Fitting an antibody Fv to a BrnT family toxin

The site on this BrnT family toxin from Alphaproteobacteria posed a mixed chemical problem. Nonpolar side chains lay among arginines, glutamates and exposed backbone, so an antibody had to cover greasy surface while accommodating groups that need water or a polar partner.

Target sequence: MEFEWDEAKDRANRAKHGIGFEEAARVFLAAHVTVAARPGPDGEARWKVLGPLKRGMIAAVIHTDRQGRIRIISARPAKRRERRIYYGTDSPGQT

Starting Fv: VH: QVQLVQSGAEVKKPGASVKVSCKASGYTFTNDDLNWMRQAPGQGLEWMGWINTNAGVTKYADKFQGRVTFTLDTSISTAYMELSRLRSDDTAVYYCARSDTDLLALDYWGQGTLVTVSS VL: DVVMTQSPLSLPVTLGQPASISCRSSQSLLFFGRYDLLHWYLQKPGQSPQLLIYKASNRFSGVPDRFSGSGSGTDFTLKISRVEAEDVGVYYCMQYRQYPWTFGQGTKLEIK

Here is the predicted structure of the unmutated complex.
């Protein structure tokens, strides 16, 4: 699998969340949960991957797929609801 | 001590199914994924897929797609691999192994389960 | 699929002598210039595989320091500085860079 991103977005993401996109790519190398995300400004389909970035930390990684490449758009710590989806203790809406 | 203990050897006829169990201990079961591999007699290792022990999401190698199913019983820290429509070339030792999130590697393996398919 | 090629496939060694095993991948295993997702396993006779080296050069917990790994990209080497009787078995390299995960054919190490 191959990854790409905008370098300026990577720098901004590191400044805002402390997570670089090359670190974020690790979530794809482990078992993860994928859900649909809000489309991009041009209507391009986006996906949210919920998975472990390191032991004890679940990340939410937003990406789109371009010709077999994974374009990383943002990465941040997972929110409470997203962690519940990842751990299987909640579903979107209610449990 | 991390341990993965698998169910015992099985002898099956072609066309049958087999279900192998893998019971984990010594760590929090939902923290690390489980992978399944097999090794035909005198041959190398082949990855069959993984299961996310949190949400039960699976990935199967294309070769096994449609014949293999991974499931969980988290109440007893146990994963299962079921392989259907068995053929003689499915004779192998089947292994479960843990994916360590920090190492990005299969760090601990079960003892293996021999499945023999013979007519 | 990423093809992993080991050499030699059979490695007879005299006790106390060094051994070296080569692994070549059909694609680079380097992850963003940070580390190679290449692992080494030993399968002793009658046992399951056990992790020796992860990410090309890191010894797993409890592995003796006579084992070392090196290489990057597509070419990797496992070295044993002085072979002991307990080192007998089949050595596998494994790539963790691209699905499906794939293994080398194995190198059978034997004592002469």
């Amino acid at each position: 699998m191959e990854f790409e991103w905008d370098e300026a977005k990577d720098r901004a993401n590191r400044a805002k969340h402390g997570i670089g996109f090359e670190e974020a790519a690790r979530v794809f190398l482990a078992a993860h949960v994928t859900v649909a995300a809000r489309p991009g400004p041009d209507g391009e389909a986006r996906w949210k991957v919920l998975g472990p970035l390191k032991r004890g930390m679940i990340a939410a990684v937003i990406h789109t797929d371009r010709q077999g490449r994974i374009r990383i758009i943002s990465a941040r710590p997972a929110k409470r609801r997203e962690r519940r989806i990842y751990y299987g203790t909640d579903s979107p809406g209610q449990t | 001590q991390v341990q993965l203990v698998q169910s015992g050897a099985e002898v099956k006829k072609p066309g049958a199914s087999v279900k192998v169990s893998c019971k984990a201990s010594g760590y929090t079961f939902t923290n690390d994924d489980l992978n399944w591999m097999r090794q035909a007699p005198g041959q190398g290792l082949e990855w069959m897929g993984w299961i996310n022990t949190n949400a039960g999401v699976t990935k199967y190698a294309d070769k096994f797609q449609g014949r293999v199913t991974f499931t969980l019983d988290t109440s007893i820290s146990t994963a299962y691999m079921e392989l259907s429509r068995l053929r003689s070339d499915d004779t192998a030792v089947y292994y479960c192994a843990r994916s360590d999130t920090d190492l990005l590697a299969l760090d601990y393996w079960g003892q293996g389960t021999l499945v023999t398919v013979s007519s | 699929d990423v093809v992993m090629t080991q050499s030699p496939l059979s490695l007879p060694v005299t006790l106390g002598q060094p051994a070296s095993i080569s692994c070549r991948s059909s694609q680079s295993l380097l992850f963003f210039g940070r580390y190679d997702l290449l692992h080494w396993y030993l399968q002793k006779p009658g046992q399951s595989p056990q992790l020796l080296i992860y990410k090309a050069s890191n010894r797993f917990s409890g592995v003796p320091d006579r084992f070392s790994g090196s290489g990057s990209g597509t070419d990797f080497t496992l070295k044993i500085s002085r072979v002991e009787a307990e080192d007998v078995g089949v050595y596998y390299c494994m790539q963790y860079r691209q699905y499906p995960w794939t293994f080398g054919q194995g190198t059978k190490l034997e004592i002469k």

All structures and outcomes were computed rather than measured, with each edit's effect inferred from a predicted interface. Residues are numbered sequentially along each chain, without an antibody numbering scheme.

In the starting model, light-chain CDR-L1 lay against target F3, W5, E22, A25, R26 and L29, while CDR-L3 reached target M1, F28 and L29. The heavy-chain loops met target R26, A31, P52, Y86 and Y87, among others, and formed salt bridges with target R55. Each candidate was built from the best design so far and compared with it.

1. When introduced into the starting Fv, light-chain Y96V was predicted to impair binding. The CDR-L3 tyrosine had packed against target L29, and with valine the complex could not be modelled reliably. A short, branched side chain may have left the ring's space unfilled. Tyrosine was retained.

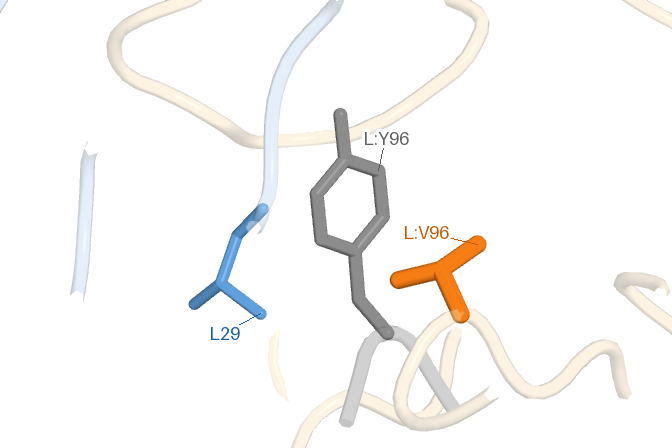
Light-chain Y96V beside target L29, with the old side chain gray, the new one orange and target residues blue. The close-ups each come from a single predicted structure, whose polar contacts are dashed; only those that persist from model to model count as bonds in the text.

2. The light-chain W101I candidate was predicted to bind less strongly. This CDR-L3 tryptophan had only grazed target L29, yet isoleucine left the binding geometry uncertain. So light a contact did not explain the loss, although the large ring may have supported neighbouring loops. The edit was dropped.

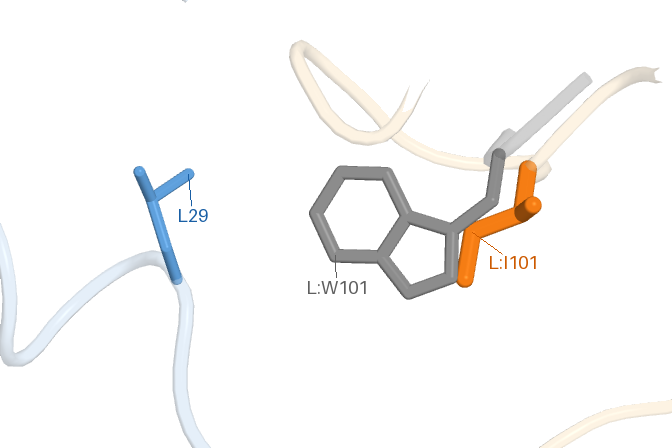
Light-chain W101I beside target L29.

3. For light-chain F32V, predicted binding improved relative to the best design so far. In CDR-L1, phenylalanine had rested against target F3, W5, E22 and A25, and valine kept all but A25. Nearby, light-chain F31 gained contact with target F3, while light-chain Y96 eased away from target L29. Heavy-chain N52 moved its hydrogen bond from the target A31 backbone to target Y86. The smaller nonpolar side chain may have let the Fv settle differently, and the edit was carried forward.

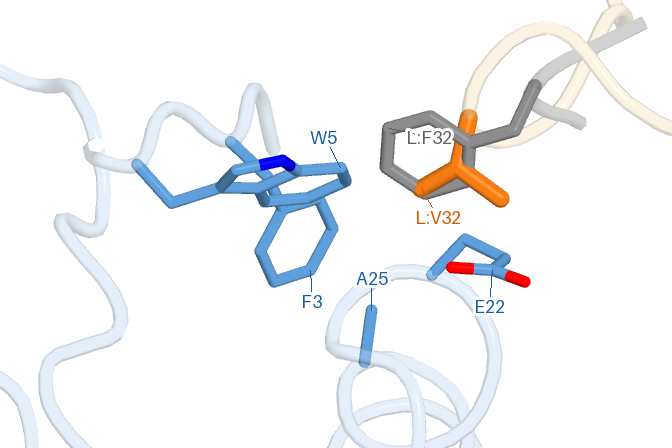
Light-chain F32V with target F3, W5, E22 and A25.

4. With light-chain R34N, the Fv was expected to hold the target about as firmly. The CDR-L1 arginine had lain against target E22 but also near the positive charge of target R14. Asparagine only brushed E22, so relief from repulsion may have offset the lost packing. Arginine stayed.

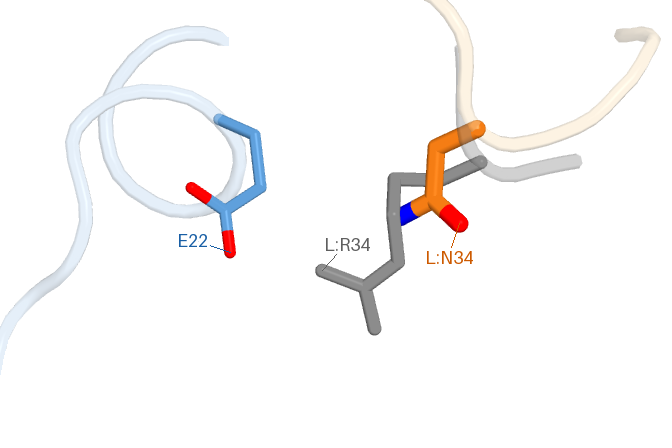
Light-chain R34N beside target E22.

5. Heavy-chain D100E seemed, in the prediction, to hurt binding severely. The CDR-H3 aspartate had formed a salt bridge with target R55, whereas the glutamate candidate had no dependable placement on the target. Because the charge was unchanged, the extra methylene was the likely difficulty, perhaps crowding the loop or misplacing the carboxylate. The edit was discarded.

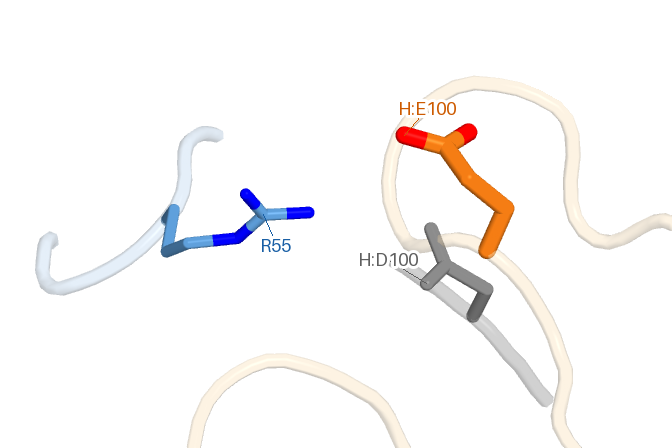
Heavy-chain D100E beside target R55.

6. Introducing light-chain Y96L greatly impaired modelled binding. By now the tyrosine made only glancing contact with target L29, yet leucine yielded no trustworthy complex. As with valine, a nonpolar side chain alone was insufficient, which suggested that the tyrosine helped shape the antibody's own binding surface. It was kept.

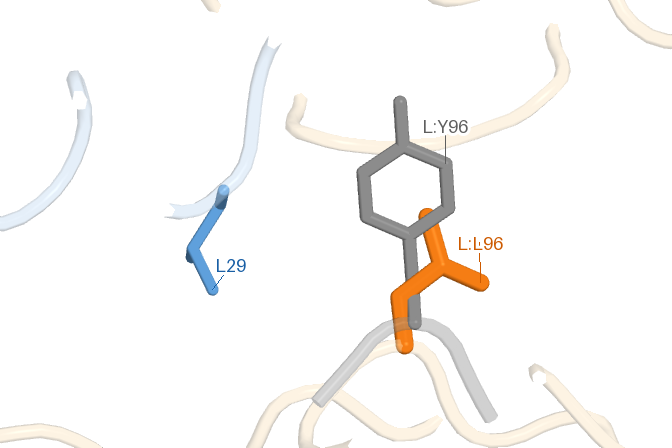
Light-chain Y96L beside target L29.

7. The light-chain V32W candidate was computed to bind far less strongly. Valine had fitted against target F3, W5 and E22, and no convincing arrangement emerged with tryptophan. Together with the earlier advantage of valine over phenylalanine, this suggested limited room for a ring. Valine remained.

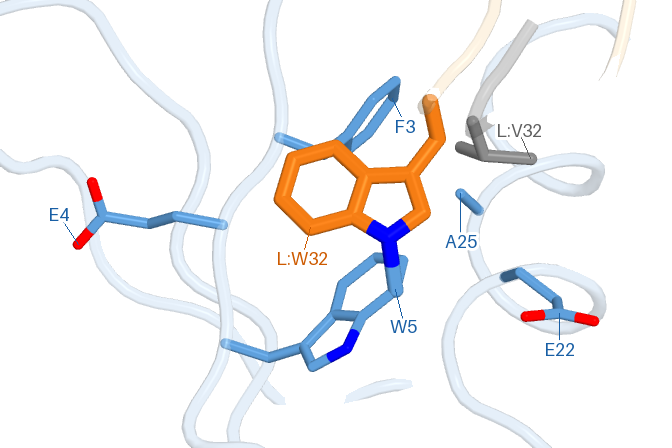
Light-chain V32W with target F3, E4, W5, E22 and A25.

8. For light-chain V32H, predicted binding deteriorated sharply against the best design so far. The model was too uncertain to show what replaced valine's contacts with target F3, W5 and E22. Histidine is smaller than tryptophan, but its polar ring probably suited this largely nonpolar patch less than a compact aliphatic group did. The edit was set aside.

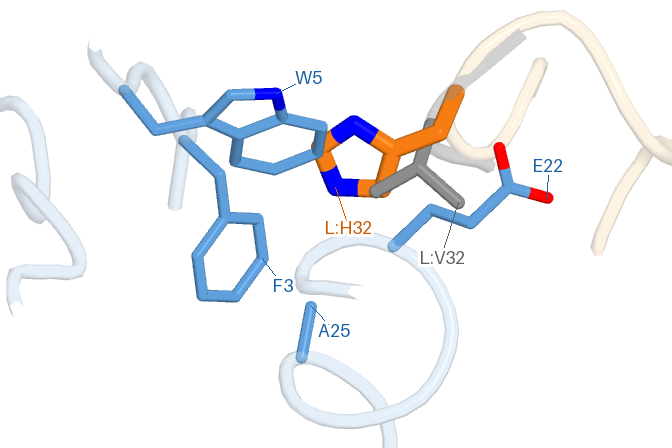
Light-chain V32H with target F3, W5, E22 and A25.

9. With light-chain Y35H, the Fv was predicted to hold the target less firmly. This CDR-L1 tyrosine had just reached target R26, and histidine made no consistent contact with the target. That small difference hardly accounted for the decline, though tyrosine may also have braced its loop. It stayed in place.

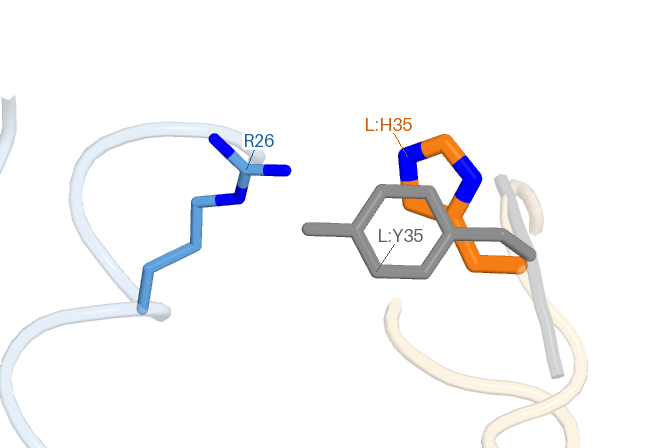
Light-chain Y35H beside target R26.

10. Light-chain F31K appeared to hurt computed binding badly. The CDR-L1 phenylalanine had spanned target F3, A25, R26 and L29, and the lysine candidate could not be positioned with confidence. Lysine probably sacrificed broad nonpolar packing while bringing a positive charge close to target R26. Phenylalanine was retained.

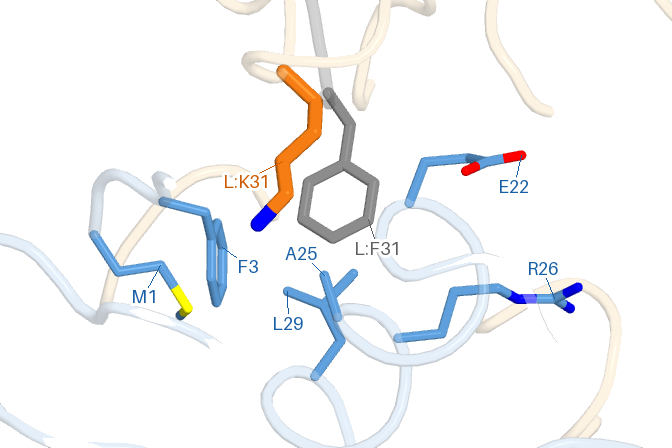
Light-chain F31K, laid onto the earlier design's pose, with target M1, F3, E22, A25, R26 and L29.

11. When introduced into the Fv, light-chain R34L had no clear effect on predicted binding. Leucine preserved the packing against target E22 without placing a charge near target R14, and heavy-chain D102 gained a salt bridge with target R26. Neither change brought a net benefit. The position seemed tolerant of varied chemistry, and the edit was not adopted.

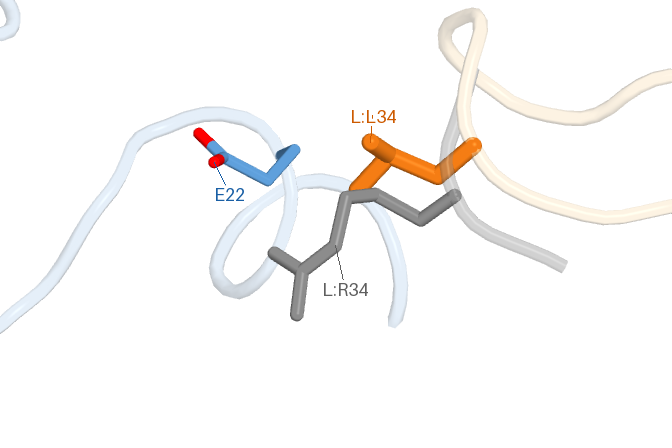
Light-chain R34L beside target E22.

12. The heavy-chain D100S candidate was expected to bind about as strongly. Serine gave up the salt bridge with target R55 and found no lasting target contact in its place. Read alongside the glutamate result, this implied that a short side chain mattered more here than a negative charge. Aspartate remained.

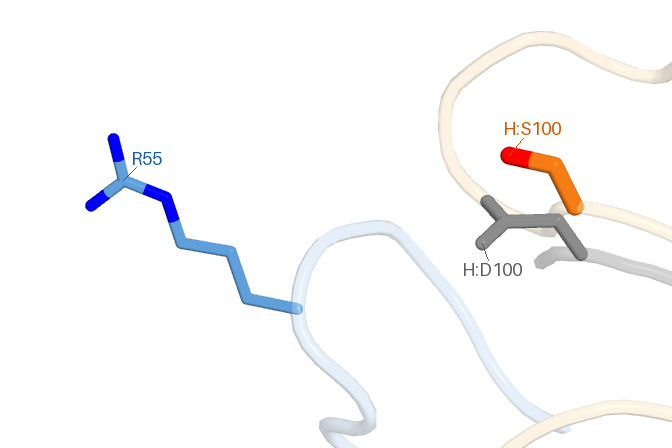
Heavy-chain D100S beside target R55.

13. For heavy-chain T101L, modelled binding improved over the best design so far. This CDR-H3 residue kept its backbone hydrogen bond to target R26, while its packing shifted from target K54 to P52. Leucine's larger hydrocarbon surface plausibly suited the nonpolar proline ring. Light-chain R34 also no longer sat close to target R14. The edit was carried forward alongside light-chain F32V.

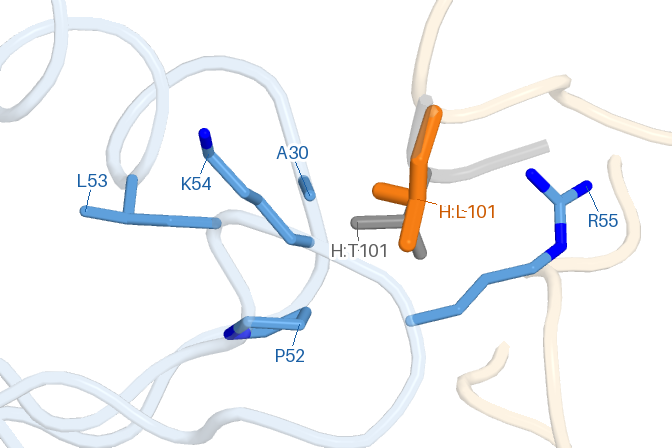
Heavy-chain T101L with target A30, P52, L53, K54 and R55.

14. With light-chain Y96M, the Fv was predicted to hold the target far less firmly. Methionine skimmed target L29 much as tyrosine had, but contacts changed elsewhere. Light-chain Y99 lost its hydrogen bond to the target F28 backbone, and heavy-chain L101 lost its backbone hydrogen bond to target R26 while gaining contact with target K54 and R55. These shifts supported the inference that light-chain Y96 organised the surrounding loops, and it was kept.

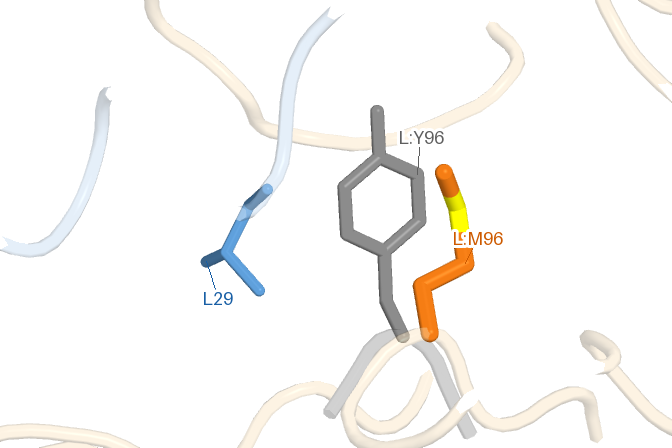
Light-chain Y96M beside target L29.

15. Heavy-chain N31F seemed neutral for predicted binding. At this CDR-H1 position, asparagine and phenylalanine both lay against target R55. An aromatic ring can pair favourably with arginine, but here it reached no new partner and offered no evident advantage. Asparagine stayed.

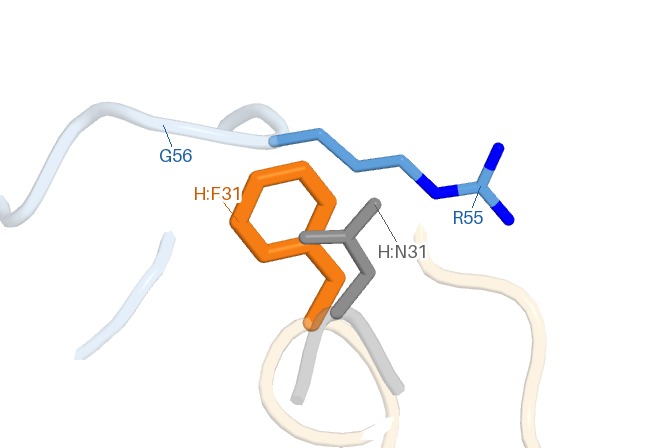
Heavy-chain N31F with target R55 and G56.

16. Introducing heavy-chain L106F improved computed binding. Neither side chain at this CDR-H3 position made sustained contact with the target, so the benefit was probably indirect, perhaps through firmer packing beneath the loop. Heavy-chain D102 gained a salt bridge with target R26, but that bridge had also appeared with light-chain R34L without a net gain, making it an incomplete explanation. The edit was carried forward.

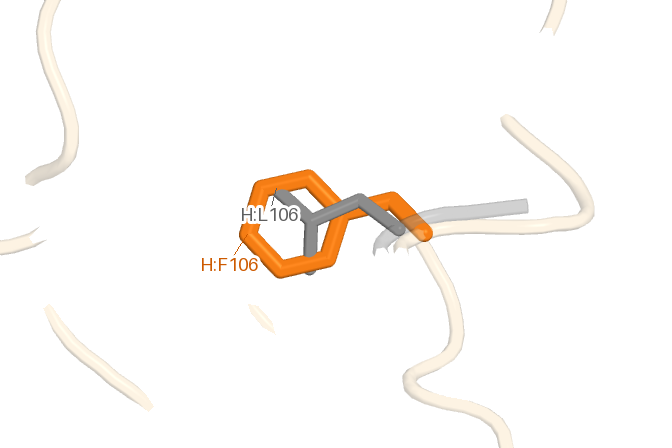
Heavy-chain L106F, with no target residue close enough to be drawn.

17. The heavy-chain W50L candidate was predicted to bind far more strongly. The CDR-H2 tryptophan had covered target A30 and A31, whereas leucine touched only A31. Around it, new packing formed between heavy-chain D33 and target A30, heavy-chain N52 and target Y86, and heavy-chain V57 and target H32. Removing bulk may have let these neighbours approach the target. The gain came despite heavy-chain N52 leaving target A31 and heavy-chain D100 losing its salt bridge with target R55. The edit was kept.

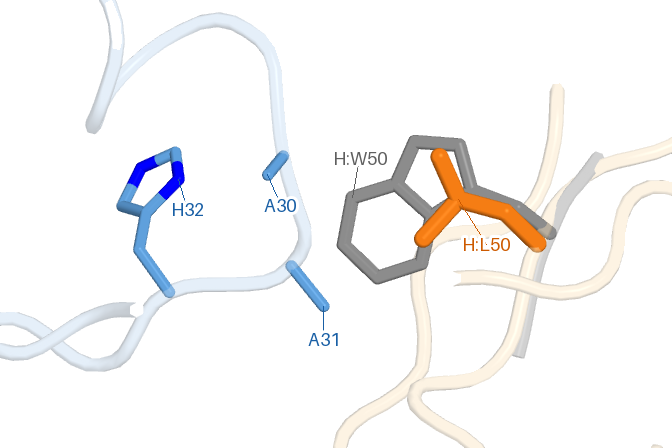
Heavy-chain W50L with target A30, A31 and H32.

The best design overall combined light-chain F32V with heavy-chain W50L/T101L/L106F. Its interface was modelled with confidence, and its predicted binding was far stronger than that of the starting Fv.

Final Fv: VH: QVQLVQSGAEVKKPGASVKVSCKASGYTFTNDDLNWMRQAPGQGLEWMGLINTNAGVTKYADKFQGRVTFTLDTSISTAYMELSRLRSDDTAVYYCARSDLDLLAFDYWGQGTLVTVSS VL: DVVMTQSPLSLPVTLGQPASISCRSSQSLLFVGRYDLLHWYLQKPGQSPQLLIYKASNRFSGVPDRFSGSGSGTDFTLKISRVEAEDVGVYYCMQYRQYPWTFGQGTKLEIK

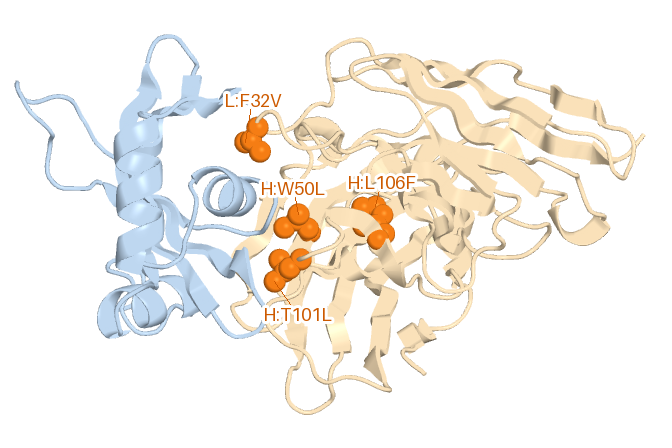
The whole final complex, with the target pale blue, the binder pale orange and side chains that differ from the start as orange spheres.

On the light-chain side, the predictions favoured nonpolar side chains of well-matched size: an aromatic F31 across target F3, A25, R26 and L29, and a compact V32 against target F3, W5 and E22. Light-chain Y35, Y96 and W101 were worth preserving even when their direct contacts looked slight. Light-chain R97, Q98 and Y99 supplied hydrogen bonds to the target backbone, although no candidate tested them.

On the heavy-chain side, the predictions favoured leucine at position 50 against target A31, leucine at 101 against target P52, and phenylalanine in a probable supporting role at 106. Heavy-chain N52, N54, A55 and V57, also untested, covered the patch around target Y86 and Y87. Charge pairing appeared less important than fit, since light-chain position 34 accepted neutral residues and the final model had no salt bridge to target R55. The changes to avoid, by these predictions, were rings at light-chain 32, lysine at light-chain 31, non-aromatic replacements at light-chain 96 or 101, a return to tryptophan at heavy-chain 50, and a longer acid at heavy-chain 100.